# Minibinder design against a TetR C-terminal domain protein

The starting design is a 90-residue helical minibinder that rests mainly its first and fourth helices against the target, a Firmicutes-type TetR C-terminal domain-containing transcriptional regulator from Eubacteriales. All structures and binding effects here are computed, and none is measured.

Target sequence: MNSRETPASDRMKERIAACLKCLMETKPLTKISIREITDNCHINRGTFYYHFQDIYSVVKWILEKEAYSYLDAYTTLLTYEDAVRFILDYARSNQYIVKCALDTFAMEELKLFFHKDIHRTIKSLISEIASDRQVSEHYLEFLTNFYSYALVNLLIGWIKNGMKEDDDTIVRQIRTVVSGTINQALKNAEKEHC

Starting design: SHNLTPKQFKELKEGLYEVMKKGANAKNAKQADEAKQLFIKTLKKYKKLFSKDDKKEIDEMIDDLENVDKDGIPFTIRKNLKLFSELVAQ

The two are predicted to dock like this:
Amino acid sequence: MNSRETPASDRMKERIAACLKCLMETKPLTKISIREITDNCHINRGTFYYHFQDIYSVVKWILEKEAYSYLDAYTTLLTYEDAVRFILDYARSNQYIVKCALDTFAMEELKLFFHKDIHRTIKSLISEIASDRQVSEHYLEFLTNFYSYALVNLLIGWIKNGMKEDDDTIVRQIRTVVSGTINQALKNAEKEHC
Amino acid sequence: SHNLTPKQFKELKEGLYEVMKKGANAKNAKQADEAKQLFIKTLKKYKKLFSKDDKKEIDEMIDDLENVDKDGIPFTIRKNLKLFSELVAQ
């Protein structure tokens, strides 16, 4: 299969994003000007504004297209634990980006960034466990949403409260809740003809 | 389709996870290139365990990664990571 080249617009956005990330290694986002970005990238201000309205637009693009898209690209092979670990690691390694999103985005938008792939991994787990059970697709979607919303909100809360708990502790606690409870919920649903 | 043992399958998944992690956390062209090189190395290591048709697809992925310019590396990693992950999952 022949690959297609990245669209020219996306290539410039990637370059601008990389320049911002590079500058963020030396100073907080609030201290970075558009001029510093354009100087670092060797572009003019017109080129920057053609692609982004402001620095926060670059941050949003990084979350939506670069970081979140990496998770989405691999999601077919991810367990829900791997997805949780990736989100925790990304947030910890990219605190300025993620906290900037909290300050400039509605909390619901950040939830949407994480929800898609957590939902997909939980759906995959539930489908595997439910393979031989007589449970409706409607109930399977309900159960998927039940766990997915809980996980996303736990992760958002962890970020909002300063990322204090370590990754292994969070994943272990989630496992204690998830382990066995999905199967029991499916058994109950089958008995009730859901 | 592939002939991966359960152990080899686990090792491949861990390698792809590291490519994903390294790519997402890259802060400059050099780090993006490191993620790319790790991905190429992973593809080359496991290619022989795939079918003839899948080997051809993997070779196209490697060629795509080897010939991308620095500005296109993140997009090219994400695209081929998705394609390869789907191939492994079959």
């Amino acid at each position: 299969m022949n690959s297609r080249e990245t669209p020219a617009s996306d290539r410039m956005k990637e370059r601008i994003a990389a320049c911002l990330k590079c500058l963020m290694e030396t100073k907080p986002l609030t201290k970075i000007s558009i001029r510093e970005i354009t100087d670092n990238c060797h572009i003019n201000r017109g080129t920057f504004y053609y692609h982004f309205q402001d620095i926060y637009s670059v941050v949003k693009w990084i979350l939506e297209k670069e970081a979140y898209s990496y998770l989405d690209a691999y999601t077919t092979l991810l367990t829900y634990e791997d997805a949780v670990r990736f989100i925790l690691d990304y947030a910890r390694s990219n605190q300025y980006i993620v906290k900037c999103a909290l300050d400039t985005f509605a909390m619901e938008e950040l939830k949407l960034f994480f929800h898609k792939d957590i939902h997909r991994t939980i759906k995959s787990l539930i489908s595997e466990i439910a393979s031989d059970r007589q449970v409706s697709e409607h109930y399977l979607e309900f159960l998927t949403n039940f766990y997915s919303y809980a996980l996303v909100n736990l992760l958002i809360g962890w970020i909002k409260n300063g990322m204090k708990e370590d990754d292994d502790t969070i994943v272990r606690q989630i496992r204690t809740v998830v382990s066995g409870t999905i199967n029991q919920a499916l058994k109950n649903a089958e008995k009730e003809h859901c | 389709s592939h002939n991966l043992t359960p152990k080899q399958f686990k090792e491949l998944k861990e390698g792809l996870y590291e490519v994903m992690k390294k790519g997402a956390n890259a802060k400059n062209a050099k780090q993006a290139d490191e993620a790319k090189q790790l991905f190429i190395k992973t593809l080359k290591k496991y290619k022989k365990l795939f079918s003839k048709d899948d080997k051809k697809e993997i070779d196209e992925m490697i060629d795509d990664l080897e010939n991308v310019d620095k500005d296109g590396i993140p997009f090219t990693i994400r695209k081929n990571l998705k394609l390869f992950s789907e191939l492994v999952a079959q």

On binder helix 1, Leu16, Tyr17, Met20 and Ala24 cover an aromatic patch formed by target Tyr70, Tyr74, Phe86 and Tyr90. Binder helix 4 runs along target Ser69, Tyr70, Ala73 and Leu77. Binder Asp69 and Arg78 form salt bridges with target Arg11 and Glu14, respectively. Each round alters the current lead, initially this design, and every replacement is in the binder.

Round 1. Let's talk about Met20Ile, Lys21Phe and Lys82Tyr, which together are predicted to hurt binding. On helix 1, Ile20 loses methionine's contact with target Leu71, perhaps because it is shorter, while Phe21 adds one with target Phe86. Tyr82 lies against target Ala73 as the lysine did. The loss cannot be assigned to any one replacement.

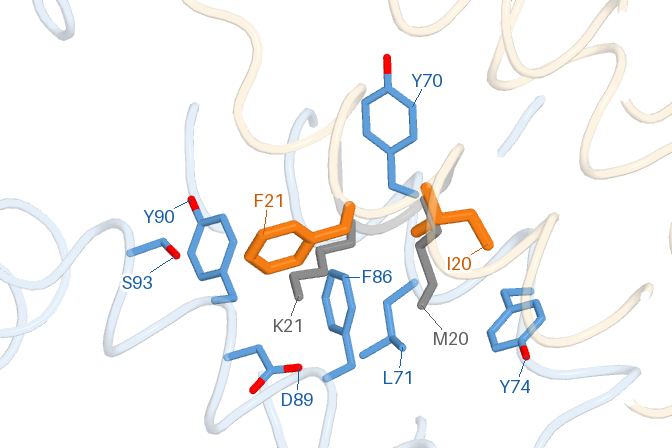
Met20Ile and Lys21Phe near target Tyr70, Leu71, Phe86 and Asp89, with old side chains gray, new ones orange and target residues blue. Each close-up shows one of several predicted models, with close polar atoms joined by dashes; a bond that most other predictions lack is treated as absent in the text.

Round 2. Carrying Ile77Ala, Arg78Gln and Leu81Val, the binder is predicted to bind far more weakly than the current lead. No reliable bound structure emerges. All three shorten helix 4 side chains that lay against target Tyr70 or Ala73, which may leave that face underfilled.

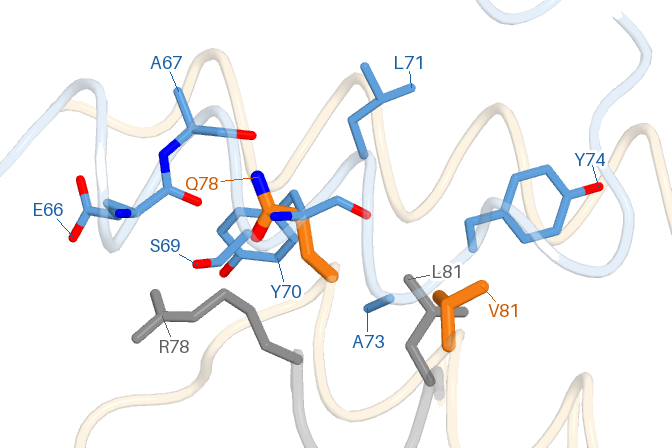
Arg78Gln and Leu81Val, superposed on the earlier design's pose, near target Ser69, Tyr70 and Ala73.

Round 3. Following Gly23Asp, the target is expected to be bound far worse than by the current lead. Gly23, on helix 1, only grazes target Tyr70, whereas aspartate presses against it and forms hydrogen bonds. Binder Ala24 loses target Tyr90, and binder Asn25 its bond to target Asp89. The added side chain probably nudges the helix out of place.

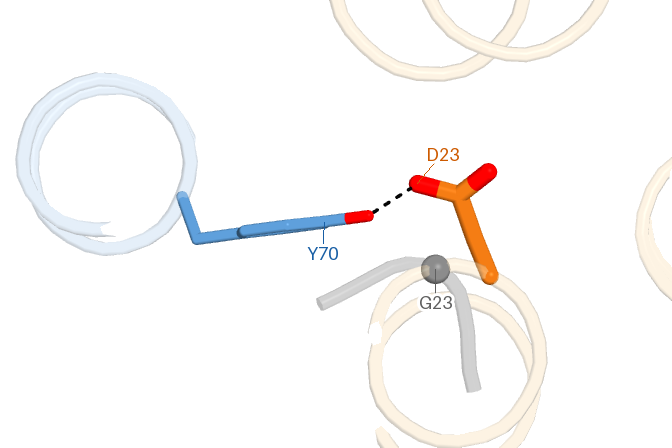
Gly23Asp beside target Tyr70.

Round 4. With Pro74His, predicted binding is up against the current lead. Near the start of helix 4, proline rested on target Glu14. Histidine instead hydrogen-bonds to target Tyr70, a likely source of the gain, and restores the backbone NH that proline lacks. This variant becomes the current lead.

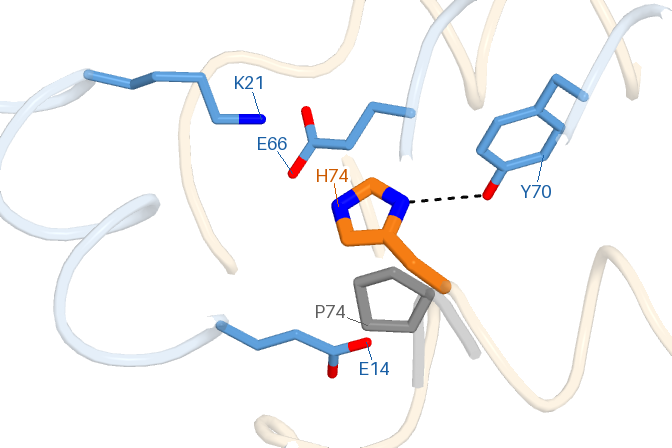
Pro74His with target Glu14, Glu66 and Tyr70.

Round 5. Consider Gly23Ala, Ile77His and Glu86Asp, which are predicted to hurt binding. Ala23 adds bulk against target Tyr70, and His77 sets a polar ring against the same residue in place of an aliphatic group. Either could fit poorly. Position 86 stays at the fringe of target Thr76.

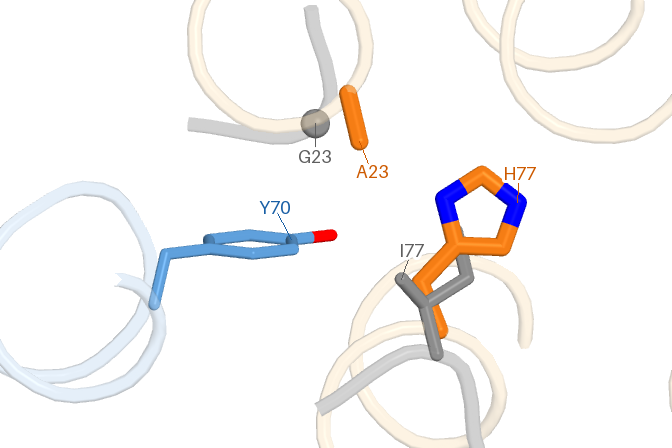
Ile77His and Gly23Ala around target Tyr70.

Round 6. Carrying Lys13Ile, Phe75Asn and Ala89Val, the binder forms a weaker modelled interaction than the current lead. Ile13, on helix 1, keeps the lysine's contacts with target Tyr74 and Leu77. On helix 4, Asn75 gains a backbone hydrogen bond to target Glu14, and Val89 settles against target Leu77. These contacts do not explain the decline.

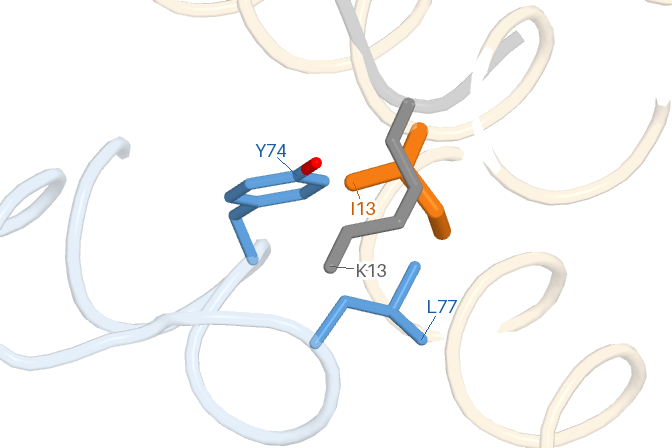
Lys13Ile beside target Tyr74 and Leu77.

Round 7. After Asp63Lys, His74Pro and Arg78Phe, the target is expected to be bound far worse. Position 63 lies away from the interface, and Phe78 covers target Ser69 and Tyr70 much as arginine did. Proline gives up the hydrogen bond to target Tyr70, undoing round 4, which probably accounts for part of the loss.

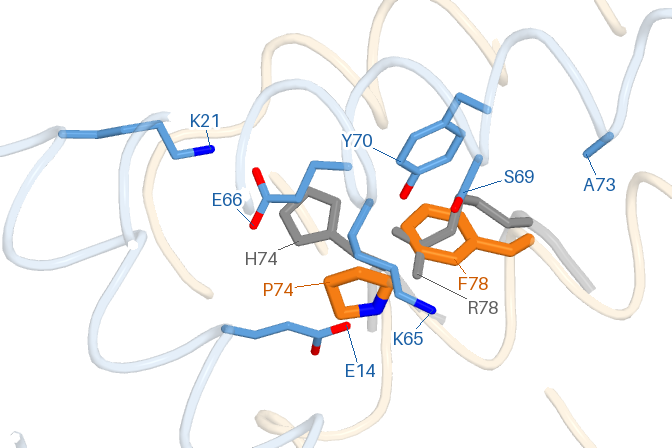
Arg78Phe and His74Pro near target Glu14, Ser69 and Tyr70.

Round 8. With Ala24Ser, Asp69Leu and Ile77Ser, predicted binding is sharply down. The complex cannot be modelled with confidence. The serines bring hydroxyls to nonpolar positions facing target Tyr70, and leucine cannot keep the salt bridge to target Arg11. Any of these could contribute.

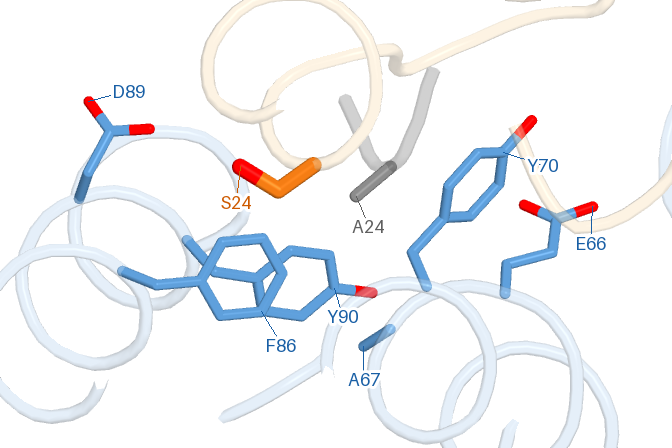
Ala24Ser, superposed on the earlier design's pose, near target Tyr70, Phe86 and Tyr90.

Round 9. Take Lys70Glu, Asp71Tyr and Arg78Tyr, which are predicted to help binding. In the loop before helix 4, Glu70 only brushes target Glu14, while Tyr71 turns a glancing contact with target Arg15 into packing, an arrangement that suits a ring and an arginine. Tyr78 takes over arginine's place on target Ser69 and Tyr70, and binder His74 now reaches target Glu66. All three are carried forward.

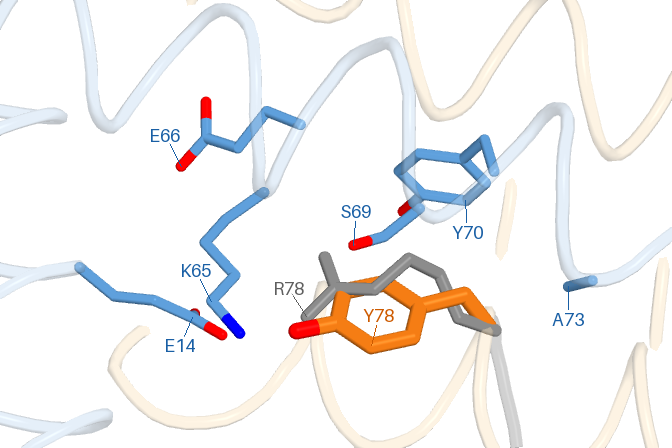
Arg78Tyr with target Glu66, Ser69 and Tyr70.

Round 10. Carrying Phe9Pro, Tyr78Gly and Ser85Ala, the binder is predicted to bind more weakly than the current lead. Pro9 loses a faint contact with target Leu77, and Gly78 leaves target Ser69 and Tyr70 largely uncovered. Ala85 still touches target Leu77 but loses a backbone hydrogen bond to target Thr76. Proline and glycine may also destabilize their helices.

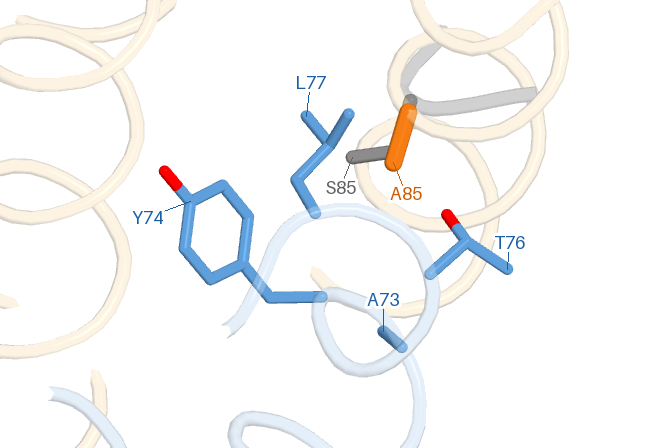
Ser85Ala near target Thr76 and Leu77.

Round 11. Following Ala29Phe, Leu49Tyr and Ile77Val, the target is expected to be bound better than by the current lead. Positions 29 and 49, on helix 2, make no lasting target contact before or after. Val77 keeps isoleucine's contact with target Tyr70 using a smaller side chain, and binder Lys82 gains a salt bridge to target Asp72. The source of the gain is unresolved, and all three join the current lead.

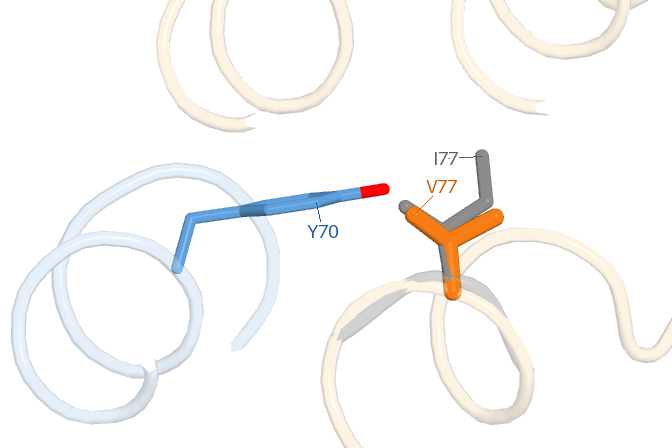
Ile77Val against target Tyr70.

Round 12. With Ala24Val, Tyr71Asp and Phe75Leu, predicted binding is down. Val24 additionally reaches target Ala67 and may crowd its aromatic pocket. Tyr71 by now lies against target Arg11 and Arg15, but aspartate keeps only the latter, despite its complementary charge. Leu75 preserves the backbone bond to target Glu14.

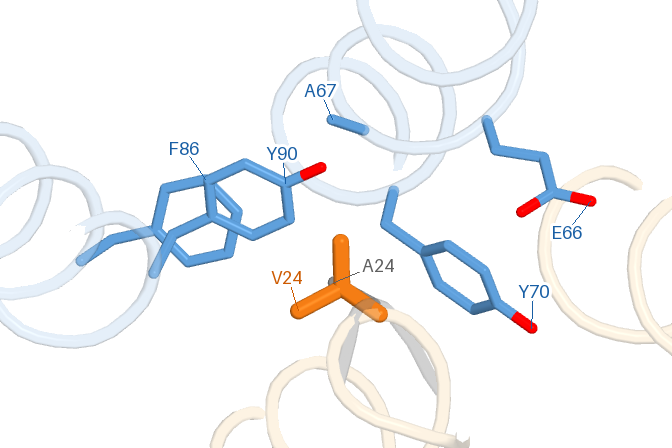
Ala24Val among target Ala67, Tyr70, Phe86 and Tyr90.

Round 13. Consider Gly23Lys, Tyr71Ile and Glu86Asn, which are predicted to hurt binding badly. Lys23 hydrogen-bonds to target Tyr70 but, like aspartate earlier, seems to displace its neighbors, since binder Ala24 loses that tyrosine. Ile71 largely leaves target Arg11 and Arg15, and binder Asp69 loses its salt bridge. A new bond from Asn86 to target Thr76 does not compensate.

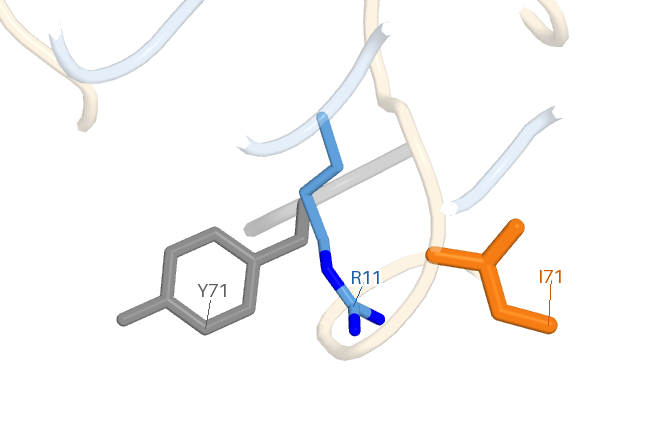
Tyr71Ile near target Arg11, with the old binder superposed on the new pose.

Round 14. Carrying Tyr78Arg, the binder forms a weaker modelled interaction than the current lead. Arginine keeps the packing on target Ser69 and Tyr70, adding a salt bridge to target Glu14 and a hydrogen bond to the backbone of target Lys65. However, binder Ile73 and His74 lose their backbone bonds to target Glu14. Arginine may draw the glutamate away from the start of helix 4.

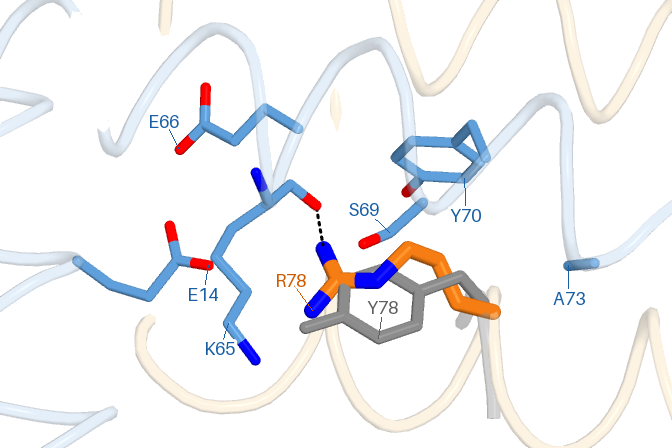
Tyr78Arg with target Glu14, Lys65, Ser69 and Tyr70.

Round 15. After Lys13Val, the target is expected to be bound worse. Valine retains the contacts with target Tyr74 and Leu77, yet the distant backbone bonds from binder residues 73 to 75 to target Glu14 disappear. A β-branched side chain, as in round 6, may subtly shift the binder, though local contacts offer no explanation.

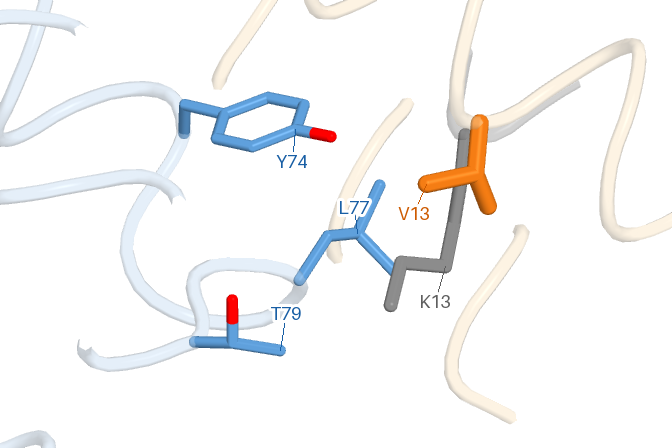
Lys13Val beside target Tyr74 and Leu77.

Round 16. With Gly72Lys, Phe75Leu and Ser85Leu, predicted binding is far below the current lead's. Lys72 brings a positive charge into the loop near target Arg11, probably causing repulsion, and the salt bridge from binder Asp69 is lost. Leu75 loses the backbone bond to target Glu14. Leu85 adds packing on target Tyr74 but gives up the bond to target Thr76.

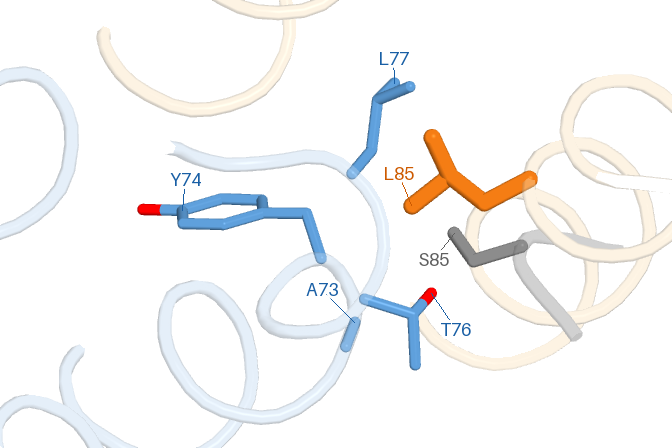
Ser85Leu near target Tyr74, Thr76 and Leu77.

Round 17. Take Tyr17Phe, Tyr78Leu and Leu83His, which are predicted to hurt binding. Phe17 keeps its packing on the aromatic patch but lacks the hydroxyl that bonded to the backbone of target Phe86. Leu78 still meets target Ser69 and Tyr70, and position 83 stays out of contact. Binder Ile73 also loses its bond to target Glu14, so the hydroxyl is only one possible cause.

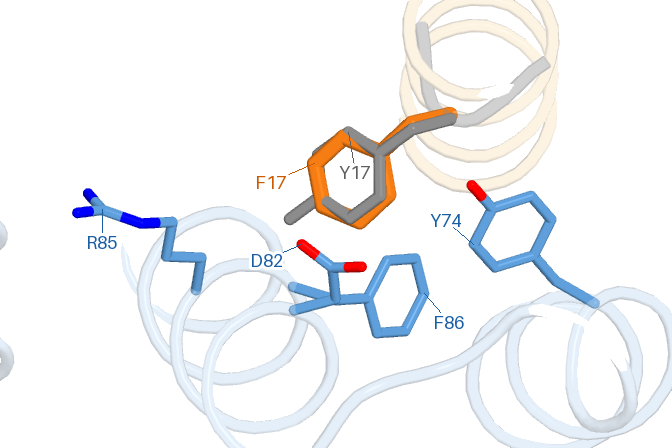
Tyr17Phe with target Tyr74, Asp82 and Phe86.

Round 18. Carrying Tyr17Phe, Ala24Val and Tyr71Leu, the binder is predicted to bind far more weakly than the current lead. Phe17 again lacks the hydrogen bond, Val24 again extends to target Ala67, and Leu71 keeps target Arg15 but loses target Arg11. Binder Ile73 and His74 lose their backbone bonds to target Glu14, suggesting that the binder sits differently.

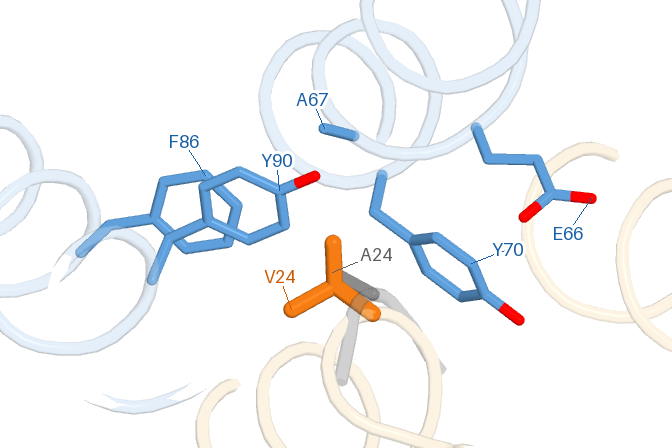
Ala24Val near target Ala67, Tyr70, Phe86 and Tyr90.

The best design is the lead from round 11, carrying Ala29Phe, Leu49Tyr, Lys70Glu, Asp71Tyr, Pro74His, Ile77Val and Arg78Tyr. It is predicted to bind far better than the starting design, with a confidently modelled interface.

Final design: SHNLTPKQFKELKEGLYEVMKKGANAKNFKQADEAKQLFIKTLKKYKKYFSKDDKKEIDEMIDDLENVDEYGIHFTVYKNLKLFSELVAQ

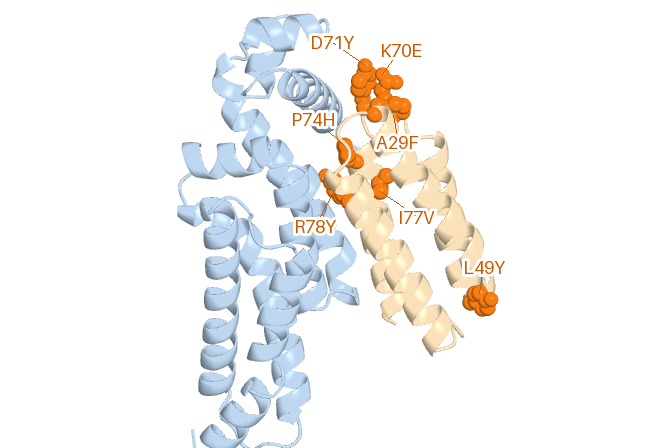
The whole final complex, with the target pale blue, the binder pale orange and side chains that differ from the start as orange spheres.

The predictions favor a close fit around target Tyr70 and its aromatic neighbors. Single replacements support glycine at binder position 23, histidine over proline at 74, tyrosine over arginine at 78 and lysine over valine at 13. Grouped replacements point less firmly to Tyr17 with its hydroxyl, a long Met20, a small Ala24, a compact aliphatic residue at 77 and Ser85 on the binder.

At the target's charged edge, the predictions favor binder Asp69 paired with target Arg11, binder Tyr71 across target Arg11 and Arg15, and the start of helix 4 bonded to target Glu14. They disfavor side chains at binder position 23, positive charge at 72 and trimming the face of helix 4 too far. An extra hydrogen bond or salt bridge can come with weaker predicted binding when existing contacts are lost alongside it.